# A nanobody on an ArsR family regulator: reading an interface one mutation at a time

The surface covered by this binder, a nanobody, combines exposed strands with a neighboring loop. Greasy side chains, two tryptophans among them, lie beside acidic groups and open stretches of backbone. The surface belongs to an ArsR family transcriptional regulator from Actinomycetes. Structures and outcomes alike were computed by a model; no assay measured them.

Residues are numbered sequentially along each chain shown.

Target sequence: MTAATPFGPREFQLVLLRRMADHQPDLVEDARRELSATLAEMREANRRWQAMVRAPRGRGSLRRYRSVLGEPETSLRRTVGDLECDALLWPVPLWPELRFEVMAGPGGAVWNEWLVRAPGAPAPALRTLGDLRPWSCTVDEVARAFAPARPMEGSAPTRWALAITAPATAQDSARATAQDSGPAASQGSATAAAPAAGEPRIAEFTWGLFQRLLPR

Starting nanobody sequence: QVQLVESGGGLVQAGDSLRLSCAASGRIFSNYIMAWFRQAPGKEREFVAAIFWADGTTYYADSVRGRFTISKDNAKNTVNLRMNSLKSEDTAIYYCAALRVGFRLGPTEDEMYLYWGQGTQVTVSS

Folding the sequences together gives this model.
């Protein structure tokens, strides 16, 4: 009889990675090898995560995450509309610029668990479809950069999708910016022959981290 | 795909009660918010009440707090709005809607709601 294998930052990173393999199998394989983990270890990490965290609606949902992940680096309040919600943030070594956030509503149930930009870390500049690179940006960042963004029906709790319209190239972005600037921006901006059309796409995310674009 | 169908509207007098029901077909994930909105003639659609599917947390507009009660029945996939002490100001088309939690807009912002019912008319005469 041996002691149970510890569940630490390595195992948690394997949990995050496992759900990304459907969209980014090569990136997941590279990250798994960097963590010196087998596919079997990745599956086991996910099984343990599900057993420890995915119990039925539980008392003190944030407490359960504390017991599994340890003390958070940061505790803060998030505003969702005019509601104030508690959020706990943990570092994730694979993504030093990001944090794993667990947010609970006023009733204490976990409302969301996803990757977000670390407080104070610079967000990527997102102007065109080409700027959307796998694992480089989050749901909120894409939604802000390409407003209006419409949420799409998700197939699982860890999966998010946004319907967006964005310029495909820097040239298309420049035309779109001139159109949006309006008459107050510049005396000479009105000479463009035709407005740039945005490209409709579906942005897919796992754990809130961008994976890929699909045609709409 | 989720389809939402409201029922229970009608003509009543001030002070009366009504119960609206919203039947959902399709999958409602635990991180959804179910809500009621209303729109009076010539006015913007406004938030009335919401219930968080995961834990039953409720949220009410100030104009209806204490008079209206939102509830859910997980087994029937329904959301109900019991409206007591109705006023002429409550006259509106009432819409059921569903939102997935996690976007920056909260339960009162209609822009992010994915699914909408066709609405049911409530008319309160004095």
């Amino acid at each position: 009889m041996t002691a149970a294998t510890p569940f630490g930052p390595r195992e948690f990173q394997l949990v995050l990675l496992r759900r990304m393999a459907d969209h980014q199998p090569d990136l997941v394989e590279d990250a798994r090898r960097e963590l010196s983990a087998t596919l079997a270890e990745m599956r086991e990490a996910n099984r343990r995560w599900q057993a420890m965290v995915r119990a039925p609606r539980g008392r003190g949902s944030l407490r359960r995450y504390r017991s599994v992940l340890g003390e958070p680096e940061t505790s803060l309040r998030r505003t969702v509309g005019d509601l104030e919600c508690d959020a706990l943030l943990w570092p994730v070594p694979l993504w030093p610029e990001l944090r794993f956030e667990v947010m609970a509503g006023p009733g204490g149930a976990v409302w969301n668990e996803w990757l977000v930009r670390a407080p104070g870390a610079p967000a990527p500049a997102l102007r065109t479809l080409g700027d959307l690179r796998p694992w480089s940006c989050t749901v909120d960042e894409v939604a802000r950069a390409f407003a209006p963004a419409r949420p799409m029906e998700g197939s699982a709790p860890t999966r998010w999708a946004l319907a967006i319209t964005a310029p495909a190239t820097a040239q298309d972005s420049a035309r779109a910016t001139a159109q949006d600037s309006g008459p107050a921006a510049s005396q000479g901006s009105a000479t463009a022959a035709a407005p740039a059309a945005g490209e409709p796409r579906i942005a897919e995310f796992t754990w809130g981290l961008f994976q890929r674009l699909l045609p709409r | 795909q989720v389809q939402l169908v409201e029922s229970g509207g009608g003509l009543v007098q001030a002070g009366d009660s009504l119960r609206l029901s919203c039947a959902a077909s399709g999958r409602i994930f635990s991180n959804y918010i179910m809500a009621w909105f209303r729109q009076a003639p010539g006015k913007e659609r406004e938030f009335v009440a919401a219930i968080f599917w995961a834990d039953g947390t409720t949220y009410y507009a100030d104009s209806v707090r204490g008079r209206f009660t939102i509830s859910k029945d997980n087994a029937k996939n329904t959301v109900n709005l019991r409206m007591n002490s109705l006023k002429s100001e409550d006259t509106a088309i009432y819409y059921c809607a569903a939102l997935r939690v996690g976007f920056r807009l909260g339960p009162t912002e209609d822009e992010m709601y994915l699914y909408w019912g066709q609405g049911t008319q409530v008319t309160v005469s004095s």

At the start, the binder's Phe52, in CDR2, lay against the target's Leu83 and Trp111. In CDR3, the binder's Phe103 sat among the target's Val139, Pro151, Trp160 and Leu162, while its Tyr115 hydrogen-bonded to the target's Glu153. Each mutant below was compared with the working design, the best found up to that point.

## 1. Arg100 to Gln with Leu114 to Ile

Both mutations fell in CDR3. The Arg100 side chain hydrogen-bonded to the backbone of the target's Pro157 and Arg159 and lay on Trp160; Leu114 touched Pro151. The predicted binding call for the pair was a gain, and this mutant became the working design. Gln100 kept the bond to Arg159 and the Trp160 contact, while Ile114 reached Met152 and Glu153 as well as Pro151. The wider contact of Ile114 may have helped, but the pair could not be divided.

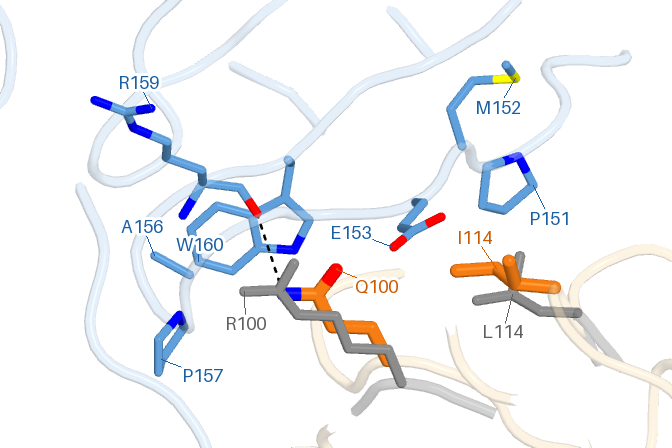
Arg100 to Gln and Leu114 to Ile, with the old side chains in gray, the new ones in orange and the target's Pro151, Met152, Glu153, Ala156, Pro157, Arg159 and Trp160 in blue. These views use one predicted model apiece and draw its polar contacts as dashes; only those that persist from model to model count as bonds in the text.

## 2. Gln100 to Phe with Ile114 to Trp

The same two positions changed again. Gln100 bonded to the backbone of the target's Arg159 and lay on Trp160; Ile114 touched Pro151, Met152 and Glu153. The prediction flagged this pair as probably far looser than the working design, which was kept. The model gave no placement firm enough to read new contacts from. Phenylalanine's side chain cannot hydrogen-bond as glutamine's does, which may have contributed, as may the bulk of Trp114.

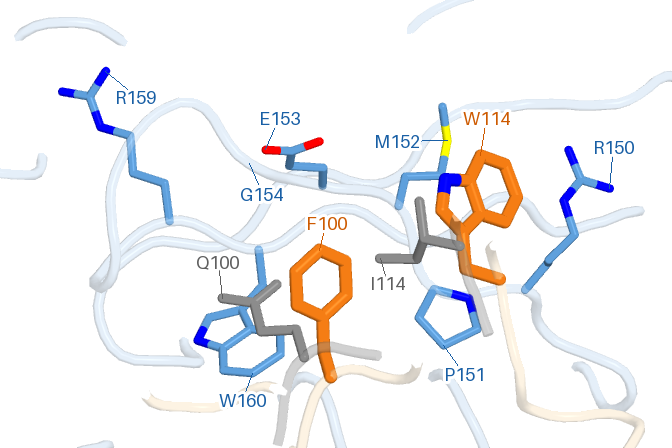
Gln100 to Phe and Ile114 to Trp, with the target's Arg150, Pro151, Met152, Glu153, Gly154, Arg159 and Trp160.

## 3. Phe29 to Tyr with Arg104 to Gly

Phe29, in CDR1, lay against the target's Ser155, Ala156 and Pro157. Arg104, in CDR3, touched Asp140 and Arg144, the latter carrying the same positive charge. As for this pair, the binder was predicted to end up binding better, and the mutant became the working design. Tyr29 stayed on Ala156 and Pro157, while Gly104 made no lasting contact. Relief from the like charge at Arg144 is a plausible reason, though the two mutations were never separated.

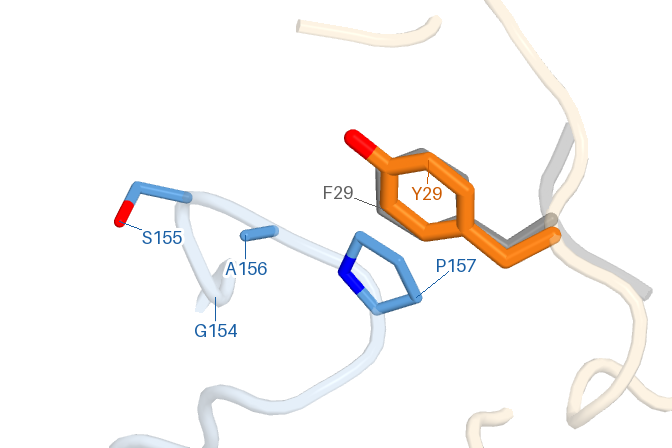
Phe29 to Tyr, with the target's Gly154, Ser155, Ala156 and Pro157.

## 4. Phe52 to Arg

Phe52, in CDR2, now rested on the target's Val80, Leu83 and Trp111. The complex formed with the Arg52 mutant was predicted to be far looser than with the working design, which stayed in place. No reliable pose emerged, so Arg52's contacts are unknown. A charged side chain probably suited this greasy patch poorly.

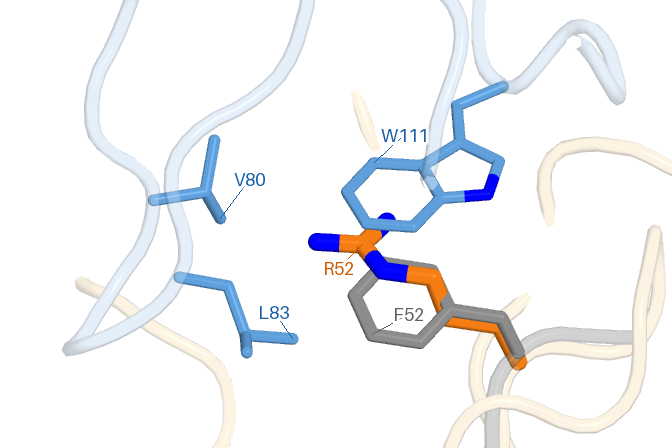
Phe52 to Arg, with the target's Val80, Leu83 and Trp111.

## 5. Pro107 to Leu

Pro107, in CDR3, touched the target's Val80. The predicted binding call for its change to leucine was a gain, and the mutant became the working design. Leu107 also lay on Val80, and the binder's Leu105 now joined it there. Leucine's longer side chain may have covered this edge of the target better than proline's compact ring.

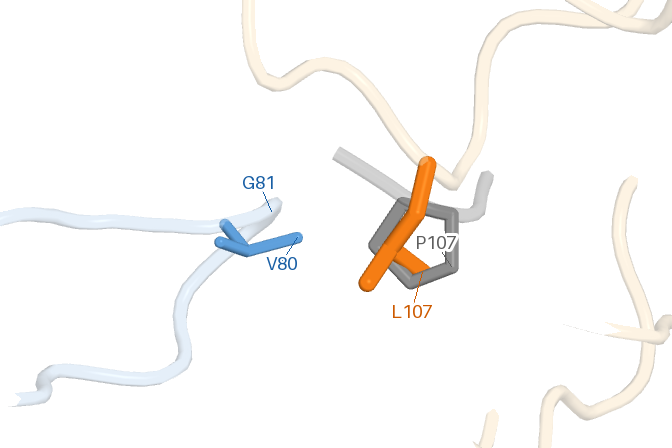
Pro107 to Leu, with the target's Val80 and Gly81.

## 6. Gln100 to Arg

This mutation restored the original residue at position 100, where Gln100 bonded to the backbone of the target's Arg159 and lay on Trp160. The prediction flagged it as probably indistinguishable from the working design, which was kept. Arg100 bonded to the backbone of both Pro157 and Arg159 and still covered Trp160, but the binder's Asn31 exchanged its bond to the Pro157 backbone for one to Asn112. Both side chains are long and polar, which may be why either served.

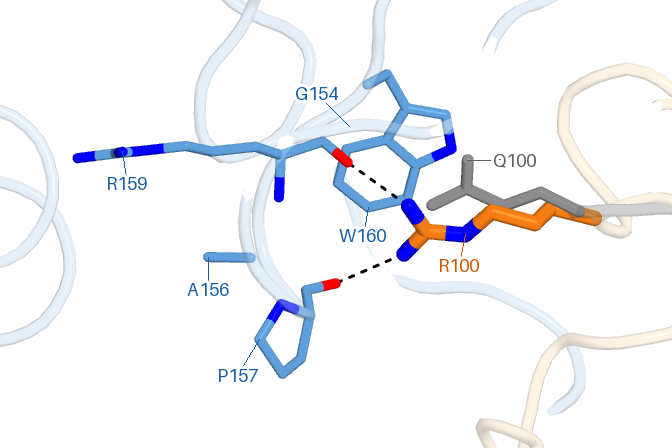
Gln100 to Arg, with the target's Gly154, Ala156, Pro157, Arg159 and Trp160.

## 7. Met112 to Leu

Met112, in CDR3, lay against the target's Pro151. As for its change to leucine, the binder was predicted to end up binding far worse, and the working design stood. The model placed the binder differently, with Leu112 on Val80 instead. Both residues are hydrophobic and similar in size, so the contacts record the shift without explaining it.

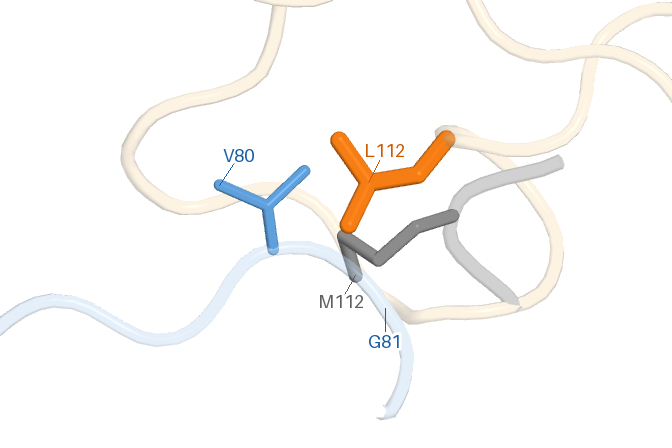
Met112 to Leu, with the old binder laid onto the new pose and the target's Val80 and Gly81 drawn.

## 8. Tyr29 to Phe with Met112 to Leu

Tyr29 touched the target's Ala156 and Pro157, and Met112 touched Pro151. The complex formed with this double mutant was predicted to be far looser than with the working design, which was retained. No dependable pose was available. Since Met112 to Leu had already scored far worse alone, this result says little about Phe29.

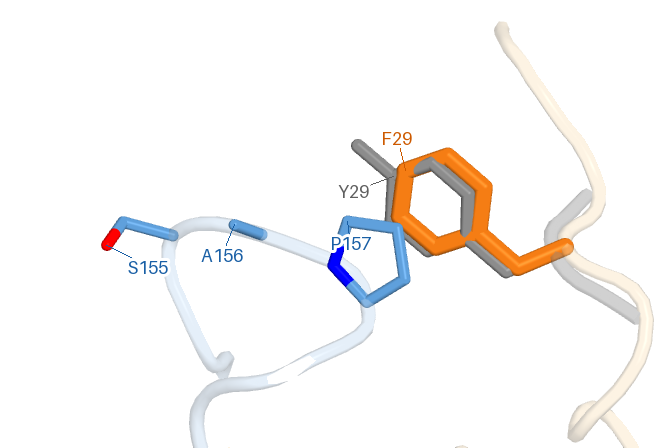
Tyr29 to Phe, with the variant laid onto the earlier design's pose and the target's Ser155, Ala156 and Pro157 drawn.

## 9. Asn31 to Leu with Phe52 to Leu

The side chain of Asn31, in CDR1, hydrogen-bonded to the backbone of the target's Pro157; Phe52 covered Val80, Leu83 and Trp111. The predicted binding call for the pair was a large loss, leaving the working design unchanged. Again no trustworthy pose formed. Leucine cannot replace asparagine's hydrogen bond, and it lacks phenylalanine's aromatic ring; either lack could have mattered.

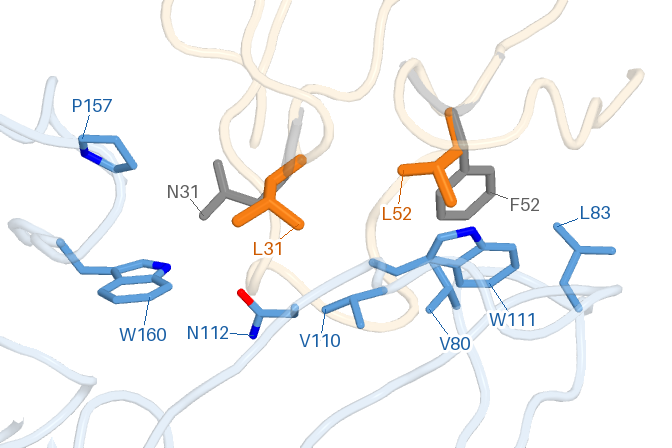
Asn31 to Leu and Phe52 to Leu, with the variant laid onto the earlier design's pose and the target's Val80, Leu83, Val110, Trp111, Asn112, Pro157 and Trp160 drawn.

## 10. Ile33 to Val

Ile33, in CDR1, had no steady contact with the target. The prediction flagged its change to valine as probably indistinguishable from the working design, which was kept. Val33 made no steady contact either, though the binder's Leu105 lost its touch on Val80. A small trim away from the interface would be expected to matter little.

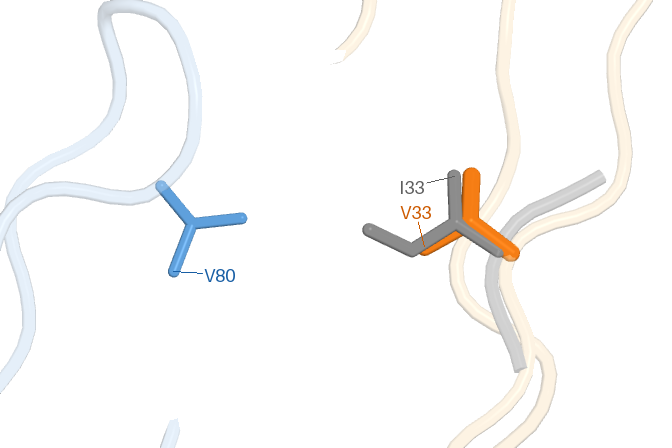
Ile33 to Val, with the target's Val80.

## 11. Tyr29 to Leu

Here position 29 changed alone, starting from a tyrosine that lay on the target's Ala156 and Pro157. As for this mutation, the binder was predicted to end up binding worse, and the working design remained. Leu29 held the same two neighbors, but the binder's Met112 lost its contact with Pro151. The missing aromatic ring is a likely reason.

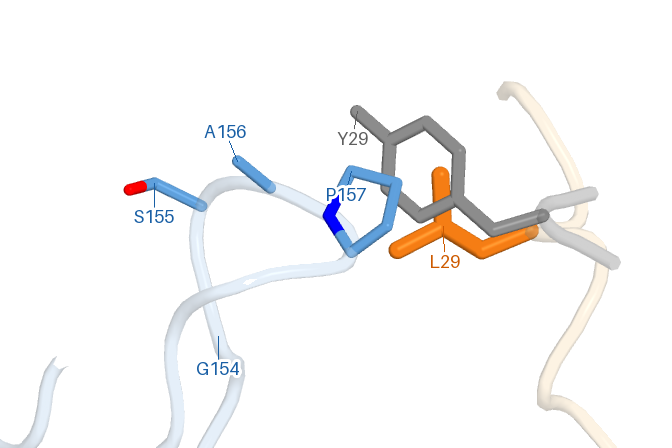
Tyr29 to Leu, with the target's Gly154, Ser155, Ala156 and Pro157.

## 12. Val101 to Ile

Val101, in CDR3, touched the target's Asn112, and its backbone hydrogen-bonded to Trp160. The complex formed with the Ile101 mutant was predicted to be tighter than with the working design, whose place it took. Ile101 kept both interactions and added contact with Trp111. Its slightly larger hydrophobic side chain probably accounts for the added contact.

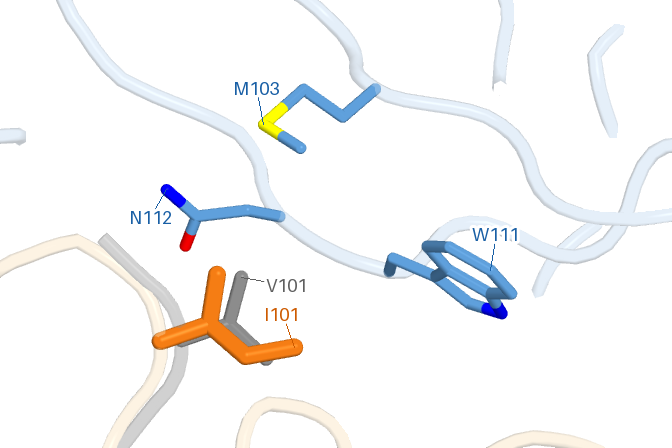
Val101 to Ile, with the target's Met103, Trp111 and Asn112.

## 13. Thr58 to Asn with Leu107 to Gln

Thr58, in CDR2, only grazed the target's Leu83, while Leu107 lay on Val80 and Gly81. The predicted binding call for the pair was no change, and the working design was kept. Asn58 and Gln107 held the same neighbors; the binder's Tyr59 gained contact with Gly81 but lost its hydrogen bond to Asp82. Gln107 is also a long side chain, so reach may have counted for more than greasiness here.

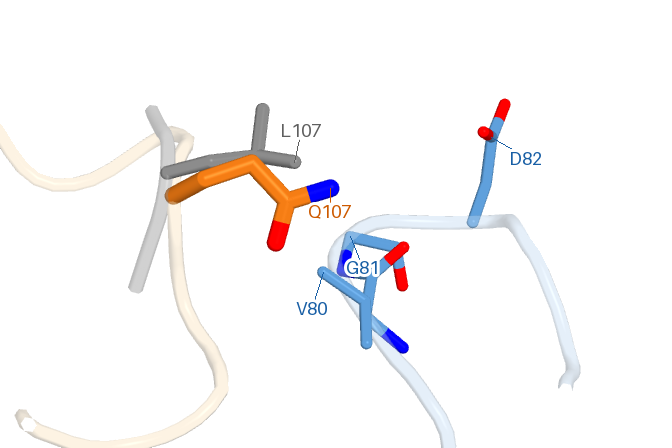
Leu107 to Gln, with the target's Val80, Gly81 and Asp82.

## 14. Ala54 to Phe

Ala54, in CDR2, made only slight contact with the target's Val110 and Trp111. The prediction flagged its change to phenylalanine as probably far looser than the working design, which stayed. Phe54 lay against Ala109, yet this new contact brought no predicted benefit. The side chain was probably too bulky for the space.

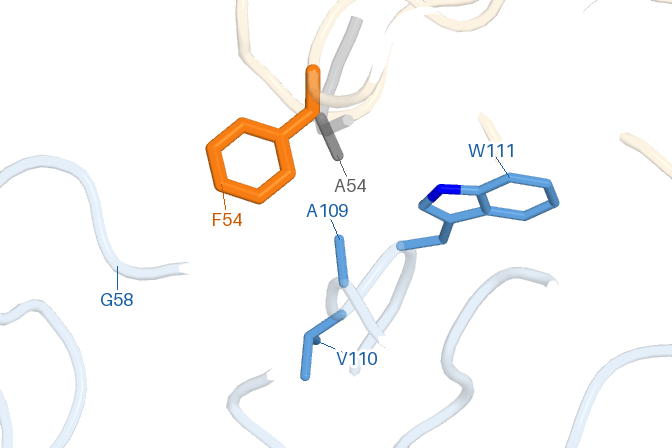
Ala54 to Phe, with the target's Gly58, Ala109, Val110 and Trp111.

## 15. Tyr29 to Thr with Ala54 to Pro

Tyr29 lay on the target's Ala156 and Pro157; Ala54 lightly met Val110 and Trp111. As for this pair, the binder was predicted to end up binding far worse, and the working design stood. Thr29 had no steady contact, and Pro54 only brushed Ala109. The binder's Asp55 gained a bond to the backbone of the target's Gly107, but hydrogen bonds from Asn31, Tyr59 and Gln100 disappeared. Threonine's small, non-aromatic side chain may have left the Pro157 area uncovered, though Pro54's share is unknown.

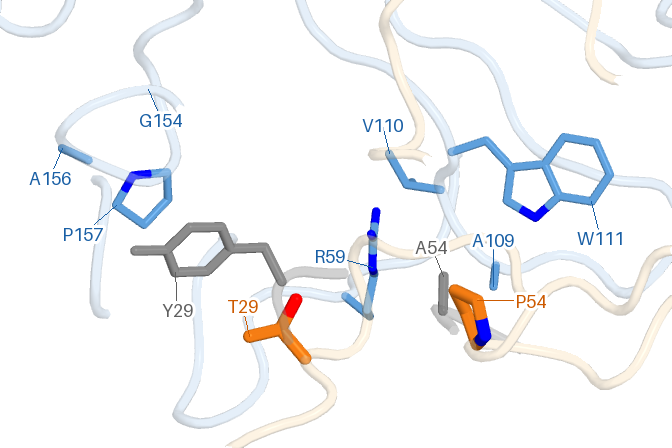
Tyr29 to Thr and Ala54 to Pro, with the target's Arg59, Ala109, Val110, Trp111, Gly154, Ala156 and Pro157.

## 16. Tyr32 to Gly with Gln100 to Thr

Tyr32, in CDR1, had no steady contact with the target, whereas Gln100 bonded to the backbone of Arg159 and lay on Trp160. The complex formed with this double mutant was predicted to be far looser than with the working design, which was kept. The pose shifted: Thr100 touched nothing steadily, Asn31 lost its bond to the Pro157 backbone, and Ile101 left Trp111 for Gly154 and Pro157. Threonine may simply be too short, but the effect of Gly32 was not isolated.

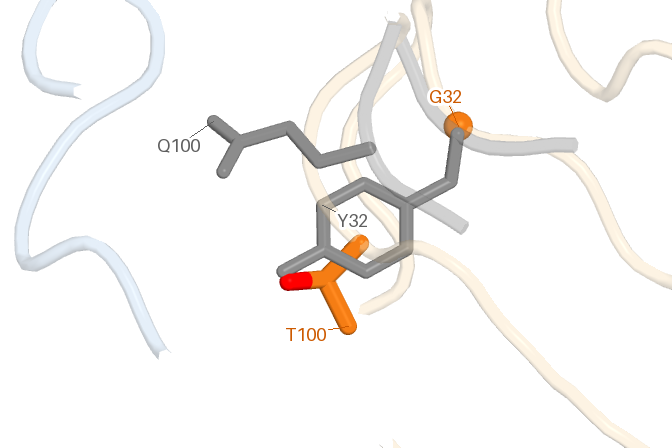
Gln100 to Thr and Tyr32 to Gly, with the old binder laid onto the new pose and no target residue close enough to be drawn.

## The final design

The best design overall was the Val101 to Ile mutant, which also carried Arg100 to Gln, Leu114 to Ile, Phe29 to Tyr, Arg104 to Gly and Pro107 to Leu. It was predicted to bind far better than the starting nanobody.

Final nanobody sequence: QVQLVESGGGLVQAGDSLRLSCAASGRIYSNYIMAWFRQAPGKEREFVAAIFWADGTTYYADSVRGRFTISKDNAKNTVNLRMNSLKSEDTAIYYCAALQIGFGLGLTEDEMYIYWGQGTQVTVSS

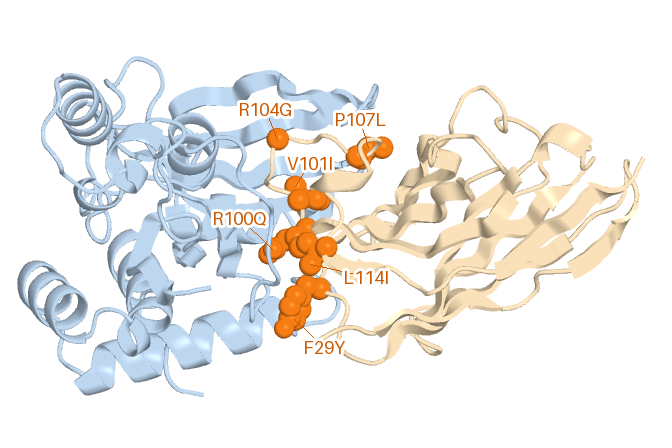
The whole final complex, with the target in pale blue, the binder in pale orange and the side chains that differ from the start as orange spheres.

## What this target wants from a binder

The predictions favored a large aromatic at binder position 52, facing the target's Val80, Leu83 and Trp111. Arginine there was far worse alone, and leucine was far worse alongside a change at Asn31. Position 29, beside Ala156 and Pro157, also favored an aromatic: leucine alone was worse.

Position 100 favored a long polar side chain reaching the backbone near Arg159, with glutamine and arginine about equal. Phenylalanine and threonine appeared there only in poorly ranked pairs. Position 101 favored isoleucine over valine, against Trp111 and Asn112. At position 107, leucine improved on proline, and glutamine, tested with Asn58, did about as well as leucine.

Met112 was best left alone, though its contacts do not show why leucine fared so badly. Ile114 belonged to a favorable pair and Trp114 to a poor one, so moderate size there is only a tentative preference. Near the target's Arg144, avoiding positive charge is a reasonable but unisolated lesson. Position 54 favored small alanine: phenylalanine was far worse, and proline failed to help in a pair. The binder's Phe103 and Tyr115 kept substantial modelled contacts, but neither was varied, so their importance remains untested.